Interviewer: What surface does this antibody Fv cover?

Designer: An acidic helix and neighbouring loops and strands on thioredoxin, a thiol reductase from the Bacillus cereus group. All structures and outcomes here are computed, not measured.

Interviewer: The target is: MIILLCIAIFIEKKQDRIAEKDYYSNTISFSDLRKNIGDKKEQIVYFYQTSCIHCKKVSPIIVPLAKKLGIDMKVINIENVDSVWDEYNIVGTPTIIHFKDGKEKGRISGENSSREFKKWFAQIKVK

The starting design is: VH: QVQLVQSGAEVKKPGASVKVSCKASGYDVDIYHIHWVRQAPGQGLEWMGRINRLLNLIKYAPRLQDRVTMTRDTSTSTVYMELSSLRSEDTAVYYCARIRPRLPDSYWGQGTTVTVSS VL: DVVMTQSPLSLPVTLGQPASISCKSSQSVRFGDGDNYLHWFQQRPGQSPRRLIYKASNRDSGVPDRFSGSGSGTDFTLKISRVEAEDVGVYYCMQAMYEPFTFGQGTRLEIK

In silico complex, binder last:
């Protein structure tokens, strides 16, 4: 019982470190995001939490997909930063928001199929 | 403590526009959205949209998006809601509010009565 | 748009007795981690709305503990354990999972 719990905790921590390398390296700071919105720069931003079970399932889908489509998707960890959740009216993670011309053009939240994410990213390329 | 203070009652004719102000008083450094909600006489509540107090991030209710414009003046901590091409069914009390879906404590303005009559 | 349906629409109650208001959504307002983005508001006669409950079951500051919220997904309940005279007014549920935010029709609570 205790040995199995310790093994499970160790495996989870190792998986978190691997995910950080593979999926969360293209970071943006809160201040840079605010500045880019103010400067009307186009931003595609993935809001996530390290502890988020749905993020762990979604990140392996959307991060490679964005790269394949040539979309510079920035990532930002909002775990335990409730003010930022309110700042962007985020109801949960994963959430991807498209900012353009100083406005939110669209968002997609939660677990979705690879096809649904592909459709959403295709709409970004047209907009 | 933060209070939301709205501009006074307005009487308008059909086809006109109305602009309602909502000023945040007191000290508040947080970045949040001000929501606009209206209530026709004897009726329920209708969400009209939101504007971020400091960032130019705006979302309008789809039913109103062609007629509503929200703006802000950060130097006076004031947001505005403008509704154009007024109709008699736009007669309502208009509220501004800080509504935080995840966090405690909402604040509501006192309401602004807009009457549209021919 | 998510349709929010309240019942009853009119609720006469004897002082000191419990009251219960139902709110049903046309689709789930629960997000992944179990948070239910369902709020309850009270509007006393002649006043602005006041939020009582956020995320289905959490009271805002200063809300008496006789008010409680429960439910998940599409079915939610506001309960008042002992109705007081000051509780007269209209109660609205609102979902904040999807934009546009949408309200129920309201439940008018009256003392009989």
């Amino acid at each position: 019982m205790i040995i199995l719990l310790c093994i499970a905790i160790f495996i989870e921590k190792k998986q978190d470190r691997i995910a950080e390398k593979d999926y969360y390296s293209n970071t943006i700071s809160f201040s840079d995001l605010r500045k880019n919105i103010g400067d009307k720069k186009e931003q595609i931003v993935y809001f996530y939490q390290t502890s988020c079970i749905h993020c762990k399932k979604v990140s392996p889908i959307i991060v490679p997909l964005a790269k394949k489509l040539g979309i510079d998707m920035k990532v930002i960890n909002i775990e335990n930063v409730d003010s930022v959740w309110d700042e962007y009216n985020i109801v949960g993670t994963p959430t991807i928001i498209h900012f353009k011309d100083g406005k939110e053009k669209g968002r997609i939240s939660g677990e979705n199929s690879s096809r649904e994410f592909k459709k959403w990213f295709a709409q970004i390329k047209v907009k | 403590q933060v209070q939301l203070v709205q501009s006074g009652a307005e009487v308008k004719k059909p086809g006109a526009s109305v602009k309602v102000s909502c000023k945040a008083s007191g000290y508040d450094v947080d970045i949040y959205h001000i929501h606009w909600v209206r209530q026709a006489p004897g009726q329920g509540l209708e969400w009209m949209g939101r504007i971020n107090r400091l960032l130019n991030l705006i979302k309008y209710a789809p039913r109103l998006q062609d007629r509503v414009t929200m703006t802000r003046d950060t130097s006076t901590s004031t947001v505005y809601m403008e509704l154009s091409s007024l109709r008699s069914e736009d007669t309502a009390v208009y509220y501004c509010a800080r509504i935080r879906p995840r966090l405690p404590d909402s604040y509501w303005g006192q309401g602004t009565t807009v009457t549209v009559s021919s | 748009d998510v349709v929010m349906t309240q019942s009853p629409l009119s609720l006469p109650v004897t002082l000191g007795q419990p009251a219960s208001i139902s709110c049903k959504s046309s689709q789930s307002v629960r997000f992944g981690d179990g948070d239910n983005y369902l709020h309850w508001f009270q509007q006393r006669p002649g006043q602005s709305p006041r939020r009582l409950i956020y995320k289905a079951s959490n009271r805002d500051s200063g809300v008496p503990d006789r008010f409680s919220g429960s439910g998940s997904g599409t079915d939610f309940t506001l309960k008042i354990s002992r109705v007081e005279a000051e509780d007269v007014g209209v109660y609205y549920c609102m979902q904040a999972m999807y934009e546009p935010f949408t309200f129920g029709q309201g439940t008018r609570l009256e003392i009989k």

Designer: Numbering is sequential along each chain. Binder residues are marked heavy-chain or light-chain; unmarked ones are the target's.

Interviewer: With heavy-chain His33Asn, Arg53Pro and Asn56Asp, would binding get stronger?

Designer: No, predicted binding weakens greatly. Heavy-chain His33 originally hydrogen-bonds to the Glu87 backbone, while the other two positions contribute little contact. The mutant has no reliable pose, so the cause is unclear.

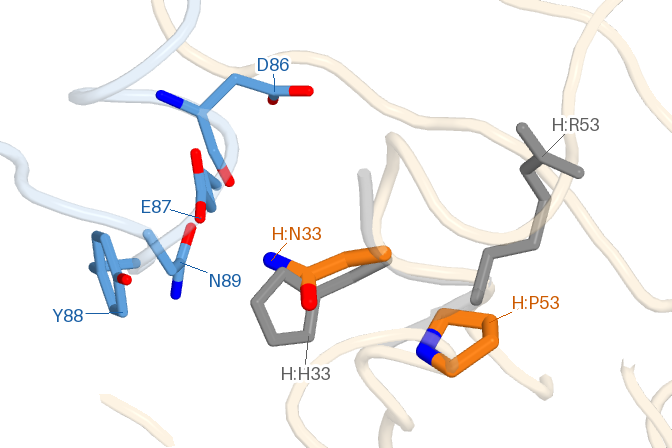
Heavy-chain His33Asn and Arg53Pro overlaid on the earlier pose, old side chains gray and new orange, with target Asp86 to Asn89 blue. These views use one predicted model apiece and draw its polar contacts as dashes; only those that persist from model to model count as bonds in the text.

Interviewer: Is heavy-chain Pro101Arg a poorer binder than the starting design?

Designer: No, it is predicted to bind better, and it carries forward. Proline only grazes Asp86 and Asn89. Arginine hydrogen-bonds to the Asn89 backbone and lies against Val91. Its reach, with new hydrogen bonds elsewhere, apparently outweighs the like charge of nearby Arg107 and a lost salt bridge between Glu104 and heavy-chain Arg50.

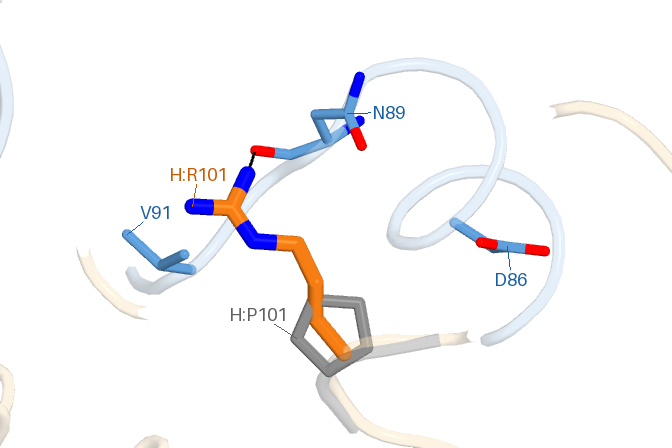
Heavy-chain Pro101Arg beside target Asp86, Asn89 and Val91.

Interviewer: Would you expect heavy-chain Arg100Ser and Arg102Phe with light-chain Glu99His to loosen the hold?

Designer: Yes, the predicted hold loosens sharply. The arginines rest on Asp86 and Trp85, respectively, and the glutamate brushes Asn89. Removing positive charges beside an acidic helix may hurt, but no dependable pose supports that explanation.

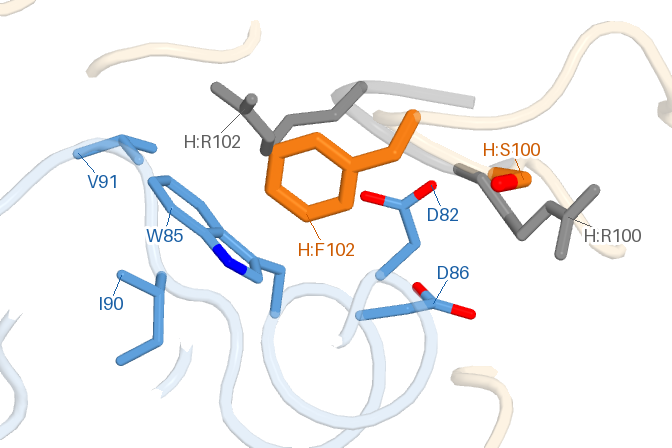
Heavy-chain Arg100Ser and Arg102Phe overlaid on the earlier pose, near target Asp82, Trp85 and Asp86.

Interviewer: How does light-chain Gly32Trp compare with the best design so far?

Designer: It is predicted to bind far more weakly. Glycine makes no lasting contact, whereas tryptophan meets His54, Thr93, Pro94 and Gly110. However, light-chain Phe31 loses Gly110, and two heavy-chain hydrogen bonds to Asn89 disappear. The bulk probably disturbs the surrounding fit.

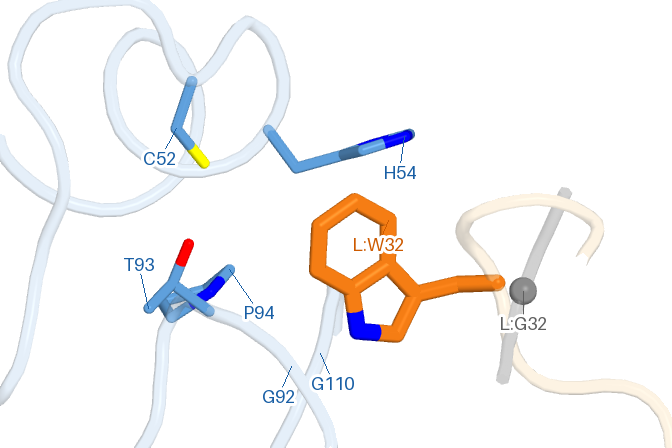
Light-chain Gly32Trp beside target His54, Thr93, Pro94 and Gly110.

Interviewer: Suppose someone swaps in heavy-chain Arg101Tyr and light-chain Phe31Asp. Is that an upgrade?

Designer: No, a large predicted downgrade, with no trustworthy pose. It removes both the arginine bonding to Asn89 and the ring covering Val91, Gly92, Thr93, Ser109 and Gly110. Aspartate plausibly suits that uncharged patch poorly, though either mutation could be responsible.

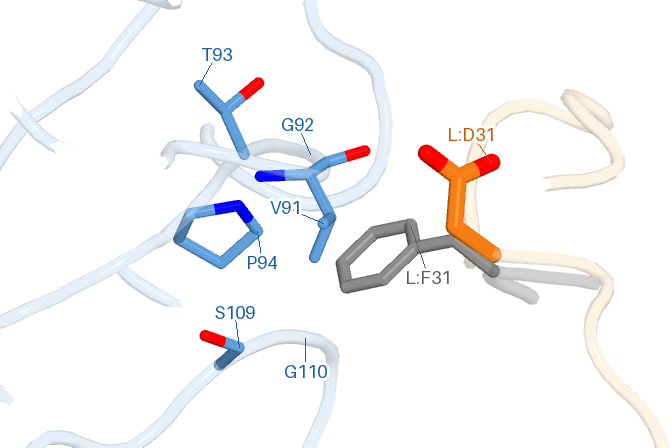
Light-chain Phe31Asp overlaid on the earlier pose, near target Val91, Thr93 and Ser109.

Interviewer: Would heavy-chain Ile31Ser and Asn56Asp with light-chain Tyr37Trp strengthen binding?

Designer: Yes, predicted binding strengthens, and all three are kept. The isoleucine has no stable contact at this stage, while the small, polar serine fits against Arg34 and hydrogen-bonds to Glu87. The aspartate stays peripheral. Tryptophan preserves tyrosine's packing and backbone hydrogen bond at Val91. No single mutation can take the credit.

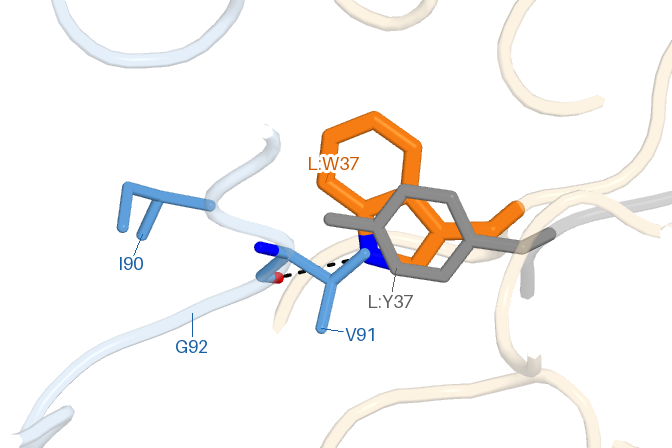
Light-chain Tyr37Trp beside target Ile90, Val91 and Gly92.

Interviewer: Is the mutant with heavy-chain Leu55Met and light-chain Phe31Ala a poorer binder?

Designer: Yes, far poorer in the prediction, and its placement is uncertain. The leucine sits against Arg34 and Ile37. Alanine probably cannot cover the loop surface as phenylalanine does, but methionine may share the blame.

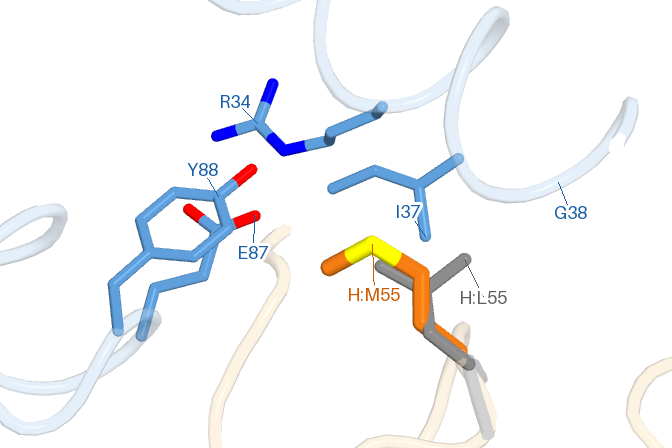
Heavy-chain Leu55Met beside target Arg34, Ile37 and Tyr88.

Interviewer: Would heavy-chain Leu57Ile loosen the hold?

Designer: Yes, the modelled hold loosens greatly. Leucine touches Tyr88, Phe99 and Lys103; isoleucine retains only Tyr88. Both are hydrophobic and equal in size, so branching nearer the backbone seems to spoil the fit.

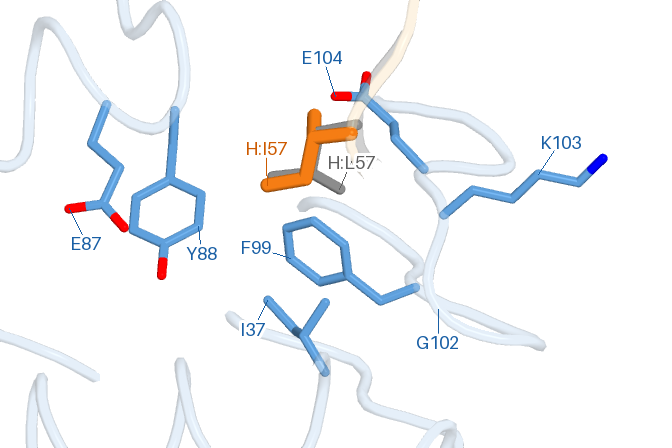
Heavy-chain Leu57Ile beside target Tyr88, Phe99 and Lys103.

Interviewer: How does heavy-chain Asp56Gln plus Leu57Val compare with the best design so far?

Designer: Predicted binding is much weaker. Glutamine loses aspartate's faint contact with Gly102 and Lys103, and valine keeps none of leucine's partners. That again suggests leucine's reach matters, although the two mutations are not separated.

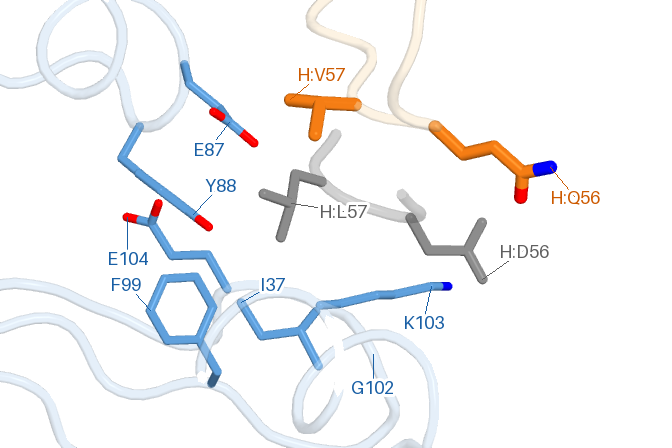
Heavy-chain Asp56Gln and Leu57Val beside target Tyr88, Phe99, Gly102 and Lys103.

Interviewer: Would heavy-chain Asp56Asn and Arg102His with light-chain Met97Tyr be an upgrade?

Designer: No, a steep computed downgrade. Histidine still touches Trp85, but replaces arginine's salt bridge to Asp82 with a hydrogen bond. Asparagine stays peripheral, and tyrosine, like methionine, meets Val91, which heavy-chain Arg101 now loses. The missing positive charge may contribute.

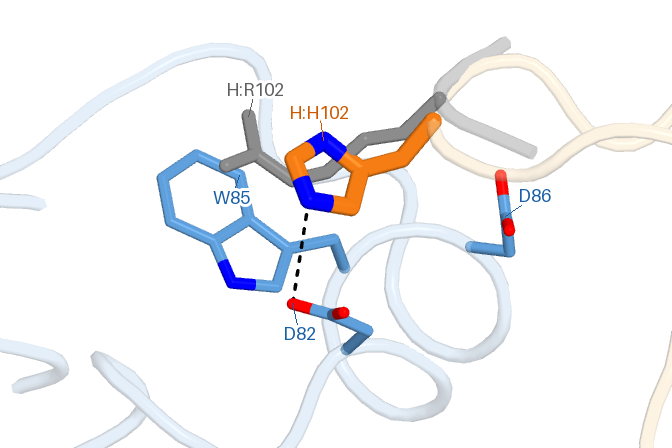
Heavy-chain Arg102His beside target Asp82, Trp85 and Asp86.

Interviewer: With heavy-chain Leu55Glu, would binding get stronger?

Designer: No, it is predicted to weaken severely. Glutamate gains a salt bridge to Arg34 but lacks leucine's contact with Ile37, and contacts around Asn89 rearrange. The charge pair probably cannot repay the lost hydrophobic packing and the cost of stripping water from glutamate.

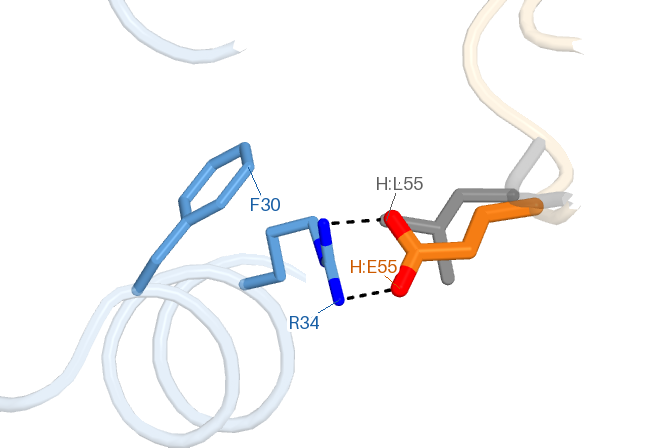
Heavy-chain Leu55Glu near target Phe30 and Arg34, with the old binder overlaid on the new pose.

Interviewer: Does heavy-chain Asp28Ser plus His33Asn make a poorer binder?

Designer: No, a better one by prediction, and both are kept. Neither aspartate nor serine makes steady contact. Asparagine trades histidine's hydrogen bonds with Glu87 and Asn89 for one to the Asp86 backbone. Heavy-chain Arg101 leaves Val91 and now bonds to the Asn89 side chain and Ile90 backbone, which may help. Two of the first mutant's mutations are now retained, suggesting its trouble lies in the proline or the different context.

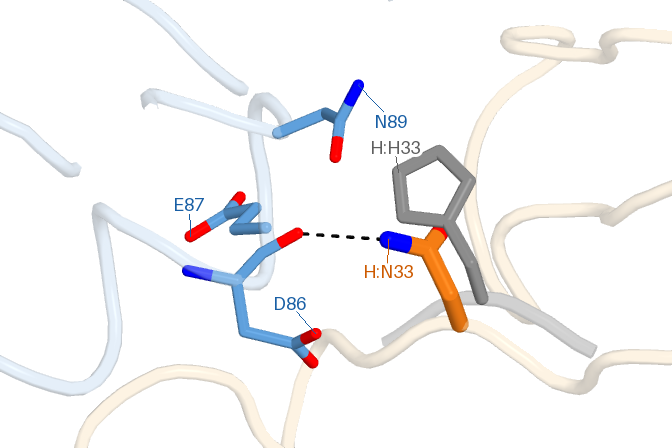
Heavy-chain His33Asn beside target Asp86, Glu87 and Asn89.

Interviewer: Would you expect heavy-chain Asp56Glu with light-chain Met97Asp to loosen the hold?

Designer: Yes, the computed hold is far looser. Glutamate loses the glancing contacts with Gly102 and Lys103, and the new aspartate hardly reaches Val91, where methionine packs. A short, charged side chain is probably a poor partner for valine.

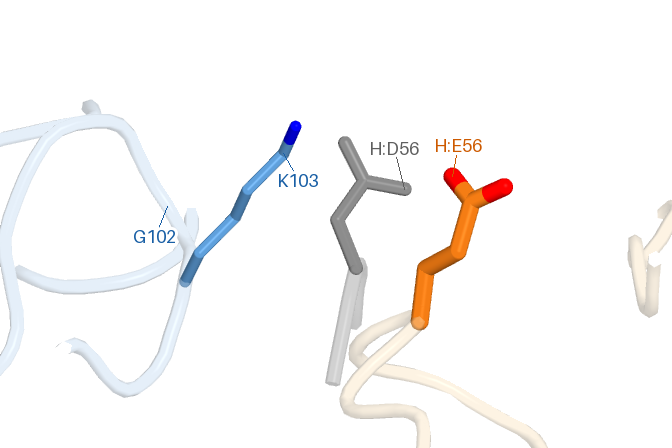
Heavy-chain Asp56Glu beside target Gly102 and Lys103.

Interviewer: How does the mutant with heavy-chain Arg100His and Leu103Asn plus light-chain Trp37Val bind?

Designer: Far more weakly than the best design so far, the prediction says. Histidine gains a hydrogen bond to Asp86, but asparagine gives up leucine's packing against Asp82 and Ser83. Valine loses tryptophan's Trp85 contact and its bond to the Val91 backbone. Those losses seem to dominate.

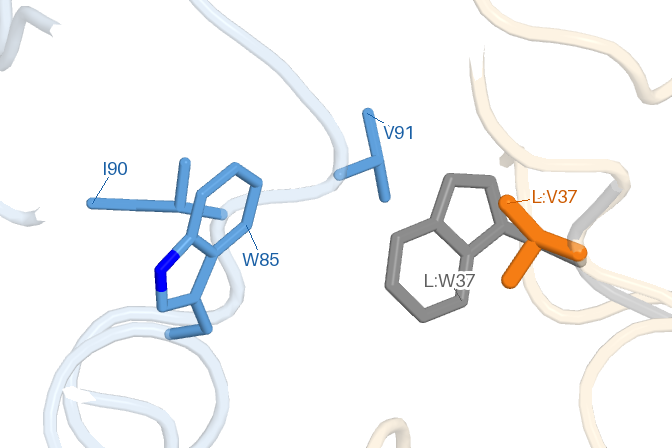
Light-chain Trp37Val beside target Trp85, Ile90 and Val91.

Interviewer: Suppose heavy-chain Tyr32Lys and Asp56Thr go in with light-chain Asp33Asn. An upgrade?

Designer: No, a major predicted downgrade. Tyrosine skims Asp86, whereas lysine puts positive charge near Arg34, and neighbouring heavy-chain Ser31 loses its contacts. Threonine stays marginal, and asparagine drops aspartate's hydrogen bond to His54. Repulsion and lost bonds could both matter.

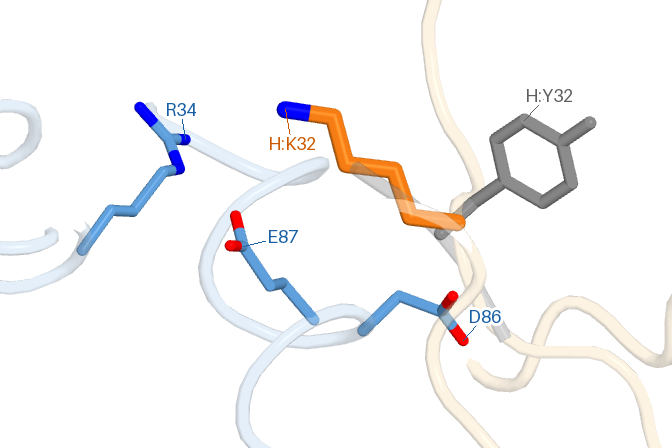
Heavy-chain Tyr32Lys beside target Arg34, Asp86 and Glu87.

Interviewer: Which design is best overall?

Designer: The one with heavy-chain Asp28Ser, Ile31Ser, His33Asn, Asn56Asp and Pro101Arg, plus light-chain Tyr37Trp. It is predicted to bind far better than the start, with a confidently modelled interface.

Its sequence is: VH: QVQLVQSGAEVKKPGASVKVSCKASGYSVDSYNIHWVRQAPGQGLEWMGRINRLLDLIKYAPRLQDRVTMTRDTSTSTVYMELSSLRSEDTAVYYCARIRRRLPDSYWGQGTTVTVSS VL: DVVMTQSPLSLPVTLGQPASISCKSSQSVRFGDGDNWLHWFQQRPGQSPRRLIYKASNRDSGVPDRFSGSGSGTDFTLKISRVEAEDVGVYYCMQAMYEPFTFGQGTRLEIK

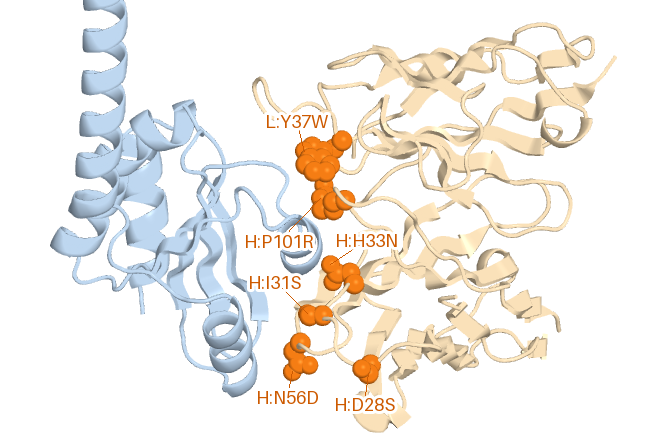
The final complex, target pale blue and binder pale orange, with side chains that differ from the start as orange spheres.

Interviewer: What does this target want from a binder?

Designer: Around the acidic helix, the predictions favor positive charge and hydrogen bonding: heavy-chain Arg101 and Arg102, with small, polar heavy-chain Ser31 and Asn33. Around Val91, they favor large nonpolar side chains, light-chain Phe31, Trp37 and Met97, while light-chain Asp33 bonds to target His54. Leucines at heavy-chain 55, 57 and 103 supply further packing.

The evidence is clearest where a mutation stands alone. There, the predictions favor arginine at heavy-chain 101 and avoiding glutamate at heavy-chain 55, branching near the backbone at heavy-chain 57, and bulk at light-chain 32.